Designing a minibinder against a Massilia DUF2004 protein

The target was a DUF2004 domain-containing protein from Massilia.

Target sequence: MEKTIPYFGAIDLALPNEYNEAIYSVDGREIDLSLAFFNAFEGEDGITEFSAVKDLDPAVLDRVARFMEELDSKIALAQAACIADFHANGEVRDTYIDHHLSEFSPEELAALIDGTDASLPVEERMLAKLHLCHIGLHPMPDESDGSFAMFDFTFGEDLTNYVVAVKFAEDGTIQSVDVES

Starting minibinder: REFEFNVRYYSMEQIYGIAKAAKDVIEEYAGNPAVVERNRRFLENIEASLRRKYGPDSEDVDEFFRRLR

Modelled complex:
Amino acid sequence: MEKTIPYFGAIDLALPNEYNEAIYSVDGREIDLSLAFFNAFEGEDGITEFSAVKDLDPAVLDRVARFMEELDSKIALAQAACIADFHANGEVRDTYIDHHLSEFSPEELAALIDGTDASLPVEERMLAKLHLCHIGLHPMPDESDGSFAMFDFTFGEDLTNYVVAVKFAEDGTIQSVDVES
Amino acid sequence: REFEFNVRYYSMEQIYGIAKAAKDVIEEYAGNPAVVERNRRFLENIEASLRRKYGPDSEDVDEFFRRLR
């Protein structure tokens, strides 16, 4: 039996479906989407382990499909959360931007902020270059550490391995904004 | 186009469990080329992501895939 979900297409529920990829294209940009299904279990050493999902419950796909409704609105919420975190002196400013400001050469910094509003402080010019590159969905009930989706923002994958991750609950509310690698 | 598996969610040992599950699927579903190819690409993406994070010549990543085989 197949079930079709937005962007990812048809998923055969009778086969293992560990990891799925798709592209979201909007306004001339491509954003990578991933959808992971893993069963979590406690290993012999007490560390969480994962195995392939067999006999995927179709209700999981319904929850994914509902989350993917109005994806542009969730992207806008995630971007706004990054901006709000910056102005609150959260991790976007104090960890992501300040770290990269201290580490970039003058040439790298100039290239990053080229074309931004030159009347703004450099940190705000850098904030304007923070952009969504990936949305990861992890809908399985037994997955560790409970975000349903993670929206990753970066200055560019060629410039840095660090991202700002905006973590969403299934209902579309934002749980946290964190800097990760 | 190279698609990156997001390794930052998981420890190296958790990623090994995920990779082992994909390898087991390839063996169990050897008669289904679509399933085999999907899981082979997944393993390739895991390797690419690990080498991006830990270095292209990482001994730990080399050992990871030796264990997996």

All structures and binding effects described here came from computation rather than experiment.

The first mutant combined Glu4Asp and Tyr9Arg in the binder's N-terminal loop. Glu4 lay near the like charge of target Glu157, while Tyr9 hydrogen-bonded to target His138 and packed against it and Met150. The pair was predicted to stabilize the complex and became the running best. Asp4 remained near Glu157, but Arg9 kept the tyrosine's partners and added salt bridges to target Asp142 and Asp145 and hydrogen bonds to Ser144 and Ser147. A long cationic side chain plausibly suited this acidic loop, although the two mutations were not tested separately.

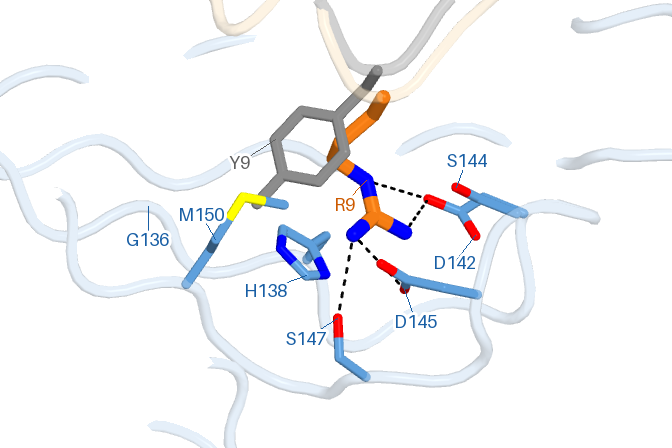
Tyr9Arg near target His138, Asp142, Asp145 and Met150, with the old side chain gray, the new one orange and target residues blue. The close-ups each come from a single predicted structure, whose polar contacts are dashed; the text goes by what most predictions agree on, which may be fewer bonds.

Tyr29Arg replaced a ring in the binder's first helix that rested on target Leu15 and Pro16. This was predicted to destabilize the complex, and the tyrosine stayed. Arg29 reached only Leu15, the binder shifted, and binder Arg8 lost its salt bridge to target Glu180. A flexible, charged side chain probably covered this nonpolar patch less well than a ring.

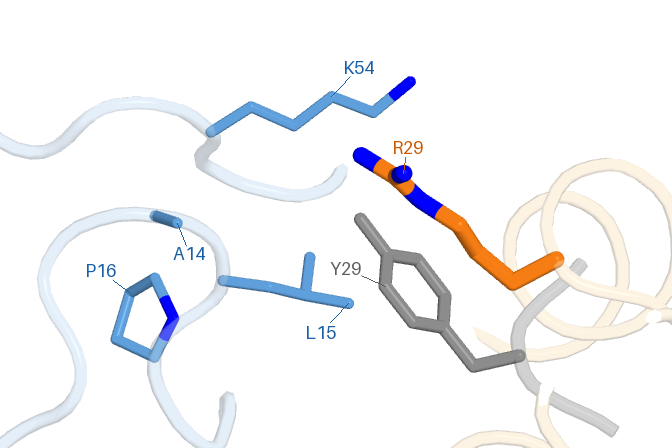
Tyr29Arg beside target Leu15 and Pro16.

The next mutant carried Glu13Ala in the first helix and Asn39Glu in the second. Glu13 had no persistent target contact, and Asn39 only grazed target Glu18. Predicted stability rose, so both entered the running best. Ala13 made no lasting contact either, and Glu39 placed a negative charge near Glu18, so the local contacts did not explain the gain. Elsewhere, binder Asn6 gained a backbone hydrogen bond to target Tyr19, and binder Tyr10 settled against target Phe38.

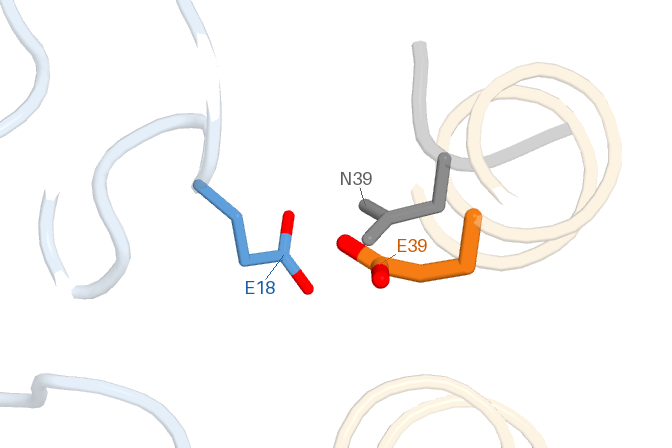
Asn39Glu next to target Glu18.

Gly17Leu and Ala21Val enlarged two small residues in the first helix. Gly17 had scarcely reached target Phe50, and Ala21 lay against Phe50 and Ser51. The mutant was set aside because it was predicted to destabilize the complex. Both new side chains packed on Phe50, and Val21 also reached target Ala52, but binder Tyr10 left target Phe38. The added bulk may have kept the helix from seating closely, despite the new contacts.

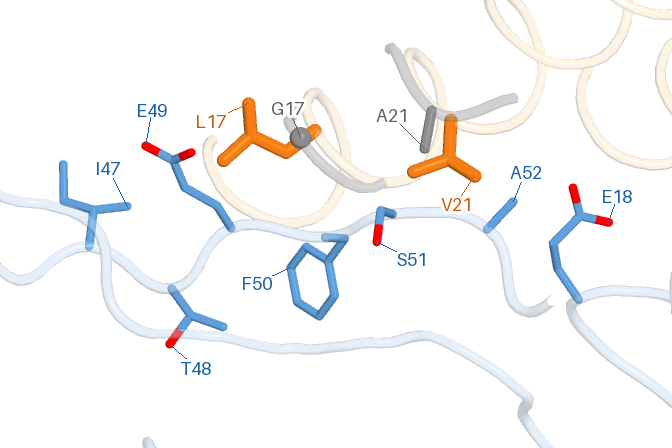
Gly17Leu and Ala21Val facing target Phe50, Ser51 and Ala52.

Tyr29Lys and Glu39Lys altered the binder residues touching target Leu15 and lying near target Glu18, respectively. Together they were predicted to destabilize the complex, and neither was kept. Lys39 formed a salt bridge with Glu18 and packed on Leu15, whereas Lys29 held no steady contact. As with Arg29, losing the aromatic ring was a likely cost, and it could have hidden any benefit from the new charge pair.

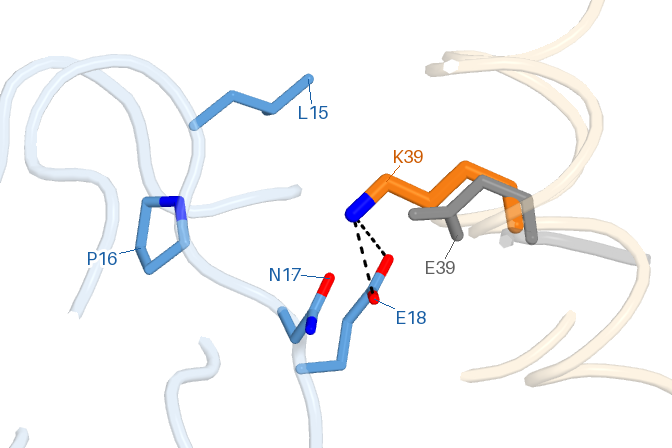
Glu39Lys beside target Leu15 and Glu18.

Phe5Tyr added a hydroxyl to a binder loop residue that packed against target Tyr19 and Phe38. Even this modest change was predicted to destabilize the complex, so Phe5 remained. Tyr5 kept Tyr19 but traded Phe38 for target His134, Gly136 and Met150, hydrogen-bonding to His138 and the Gly136 backbone. The binder's neighboring Arg1, Phe3 and Asp4 all lost contacts. Satisfying the hydroxyl apparently drew the ring from its aromatic site and disturbed the loop.

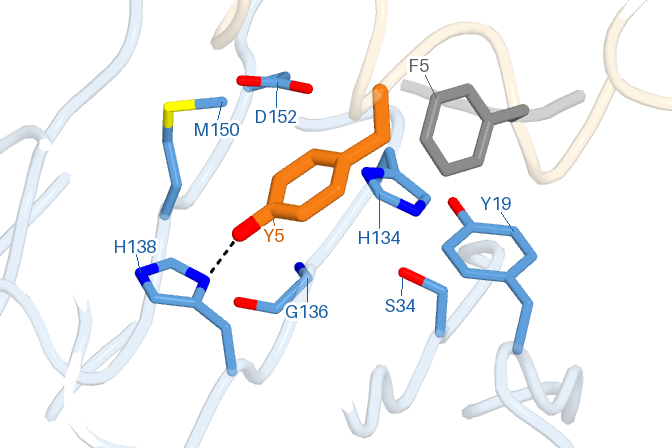
Phe5Tyr among target Tyr19, His134, Gly136, His138 and Met150, with the old binder laid onto the new pose.

Arg1Asn and Asp4Val changed the start of the binder chain, where Arg1 formed a salt bridge with target Asp32 and Asp4 made a backbone hydrogen bond to target Tyr19. Predicted stability was essentially unchanged, and the running best stood. Asn1 found no regular partner, and Val4 merely brushed target Tyr19 and Glu21. The lost interactions seemed to contribute little, as is common at a mobile chain end.

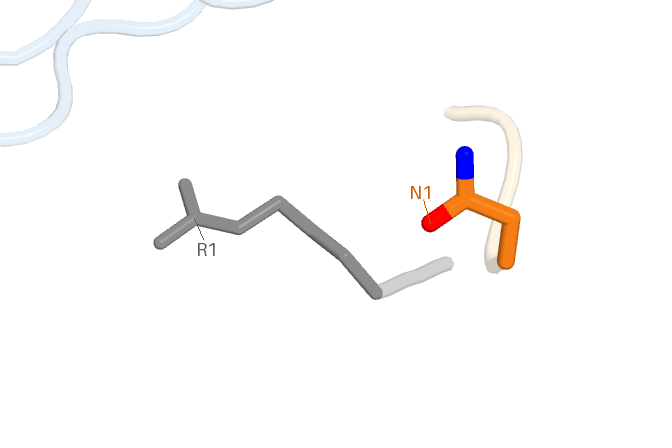
Arg1Asn, with the old binder laid onto the new pose and no target residue near enough to be drawn.

Arg9Phe was paired with the reversion Glu39Asn. Arg9 had hydrogen-bonded to target His138, Ser144 and Ser147 and formed salt bridges with Asp142 and Asp145, while Glu39 sat near target Glu18. This mutant was predicted to destabilize the complex severely and was discarded. Phe9 packed on target His138 and Met150 without any polar bonds, Asn39 hardly met Glu18, and binder Phe5 and Tyr10 both left target Phe38. Loss of the arginine's network was the likeliest cause, though the reversion may have contributed.

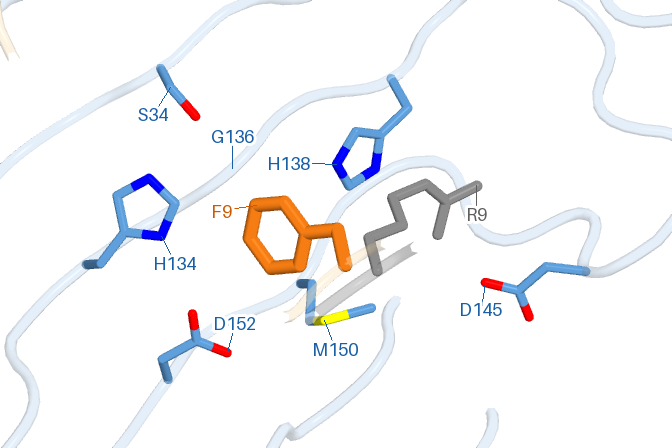
Arg9Phe near target His138, Asp145 and Met150.

Phe3His and Phe42Asn made two nonpolar binder residues more polar. Phe3, in the loop, had packed on target Tyr19 and Glu21, and Phe42, in the second helix, on target Glu18, Tyr19 and Phe38. The pair was predicted to have little net effect and was not adopted. His3 retained Tyr19, while Asn42 hydrogen-bonded to target Asn17 and Glu18. These bonds may have offset the lost packing.

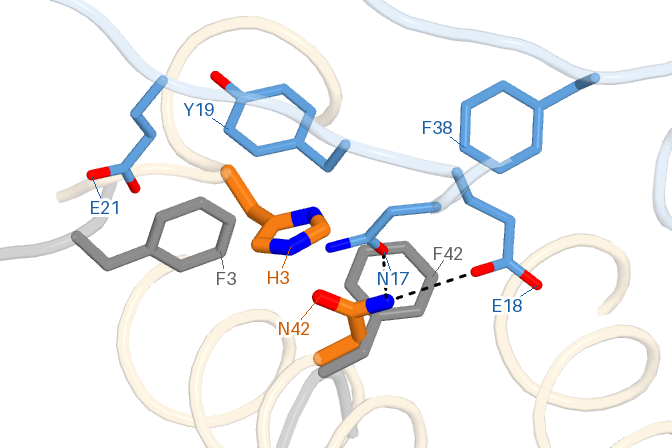
Phe3His and Phe42Asn around target Asn17, Glu18, Tyr19, Glu21 and Phe38.

In the same binder loop, Phe3Leu was combined with Asn6Pro. Phe3 lay on target Tyr19 and Glu21, and Asn6 touched target His134 and hydrogen-bonded through its backbone to Tyr19. A less stable complex was predicted, leaving the running best in place. Leu3 kept both partners, but Pro6 only packed on Tyr19, and binder Arg9 lost its bonds to target Asp145 and Ser147. Proline lacks an amide hydrogen and restricts the backbone, so it may have distorted the loop.

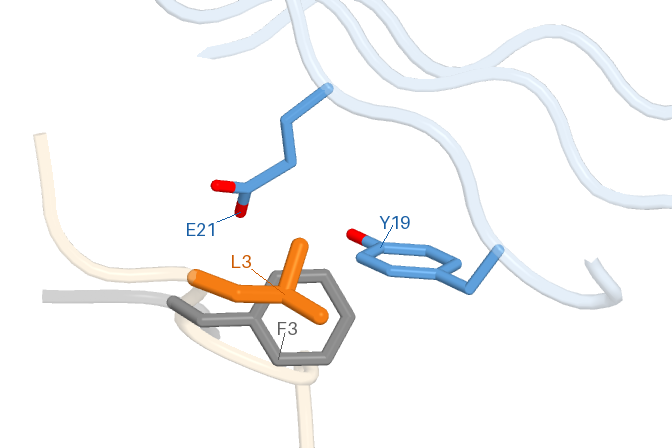
Phe3Leu against target Tyr19 and Glu21.

Gln14Leu and Ile18Phe fell on the first helix, where both original residues contacted target Phe50 and Ile18 also met target Phe38. They were predicted to destabilize the complex greatly and were dropped. Leu14 stayed on Phe50, but Phe18 left it for target Ala36 while retaining Phe38. Binder Phe5 lost Phe38, and binder Arg8 lost its salt bridge to target Asp152. The larger ring perhaps crowded a space that fitted isoleucine, although Leu14 could have shared the responsibility.

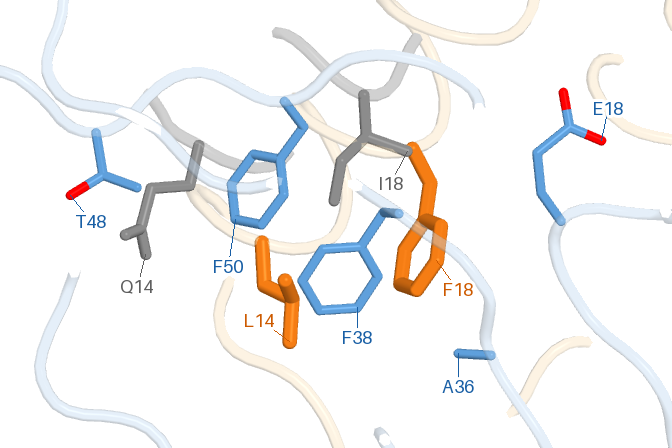
Gln14Leu and Ile18Phe near target Ala36, Phe38 and Phe50.

Gln14Asp changed only the binder glutamine lying against target Phe50. It was predicted to stabilize the complex and joined the running best. Asp14 still packed on Phe50 and gained no new partner, while binder Tyr10 moved off that ring. The contacts offered no clear reason for the improvement.

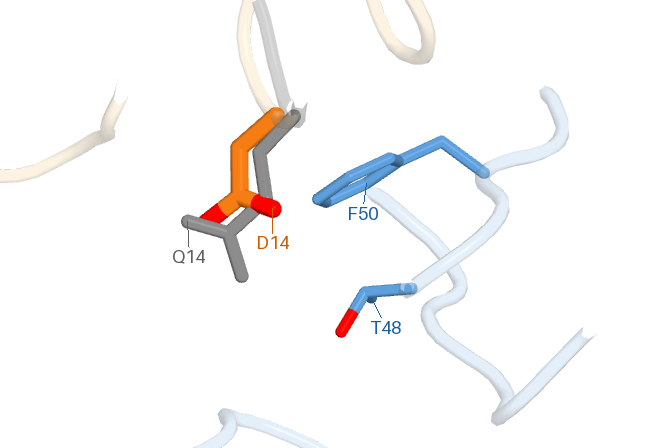
Gln14Asp beside target Thr48 and Phe50.

Glu28Asn neutralized a first-helix residue that formed a salt bridge with target Lys54. The prediction showed no appreciable change in stability, and Glu28 was retained. Asn28 made no sustained contact, suggesting that the bridge was worth little, perhaps because water competed for both charges.

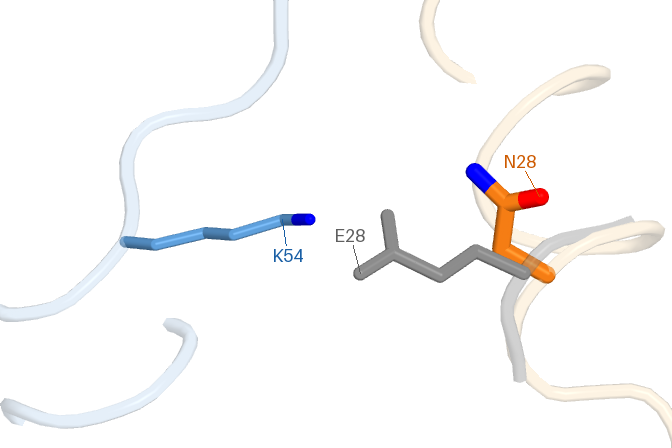
Glu28Asn near target Lys54.

Asp14Phe and Ile18Met replaced the binder residues that touched target Phe50 and, in the case of Ile18, Phe38 as well. Strong destabilization was predicted, and the mutant went no further. Phe14 packed on Phe50, but Met18 held only Phe38, which binder Phe5 again lost. This echoed the Leu14 and Phe18 mutant: either isoleucine's branched shape was needed to span both target rings, or position 14 tolerated large nonpolar groups poorly, or both.

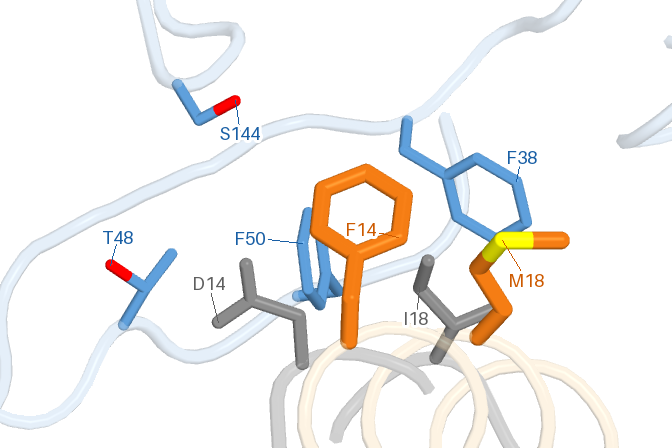
Asp14Phe and Ile18Met near target Phe38, Thr48 and Phe50.

Asp14Glu was combined with Arg38Leu in the second helix. Asp14 rested on target Phe50, while Arg38 hydrogen-bonded to target Asn17 and the backbone of Leu15 and Pro16, and formed a salt bridge with Glu18. The combination was predicted to destabilize the complex and was not carried forward. Glu14 kept Phe50 and added a hydrogen bond to target Thr48, but Leu38 made only glancing contact with Asn17. Removal of the arginine's polar network probably dominated, although the longer acid was not tested alone.

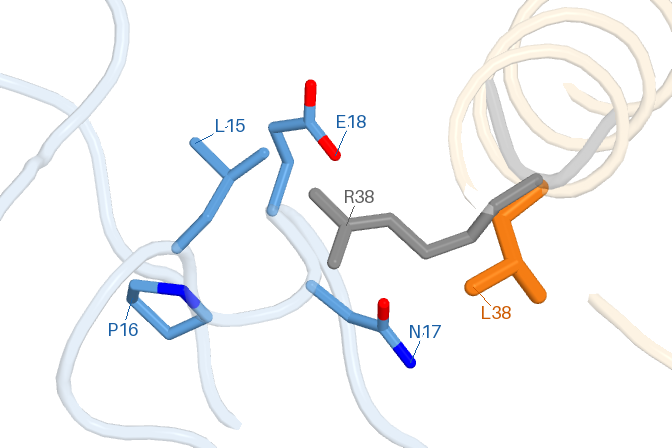
Arg38Leu beside target Leu15, Pro16, Asn17 and Glu18.

The best design overall therefore carried Glu4Asp, Tyr9Arg, Glu13Ala, Gln14Asp and Asn39Glu. It was predicted to form a far more stable complex than the starting binder, with a confidently modelled interface.

Final sequence: REFDFNVRRYSMADIYGIAKAAKDVIEEYAGNPAVVERERRFLENIEASLRRKYGPDSEDVDEFFRRLR

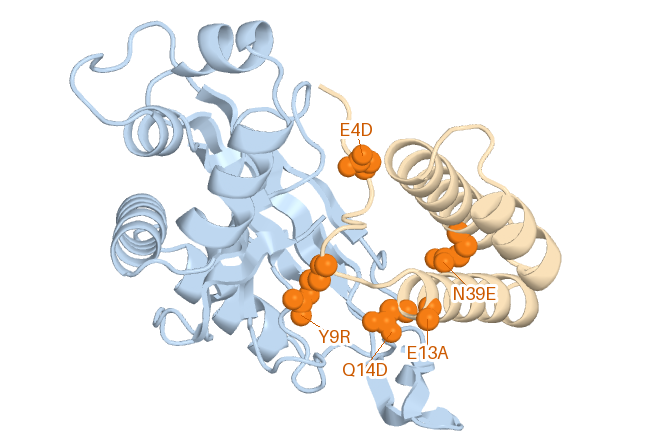
The whole final complex, with the target pale blue, the binder pale orange and side chains that differ from the start shown as orange spheres.

The predictions favored a binder with a closely fitted nonpolar core: Phe5 against target Tyr19 and Phe38, Ile18 spanning target Phe38 and Phe50, and small residues at binder positions 17 and 21. Aspartate was preferred to glutamine at binder position 14, and tyrosine to arginine at position 29, over target Leu15. Around this core, they favored binder Arg9 at the target's acidic loop near Asp145, binder Arg38 along target Leu15 to Glu18, and a residue at binder position 6 able to hydrogen-bond through its backbone to target Tyr19. Several of these preferences rested on paired mutations and remained inferences.

The salt bridges from binder Arg1 and Glu28 appeared dispensable, and positions 3 and 42 accepted polar residues when changed together. The predictions argued against a hydroxyl on binder Phe5, proline at position 6, extra bulk facing target Phe50, and nonpolar replacements for Arg9 or Arg38.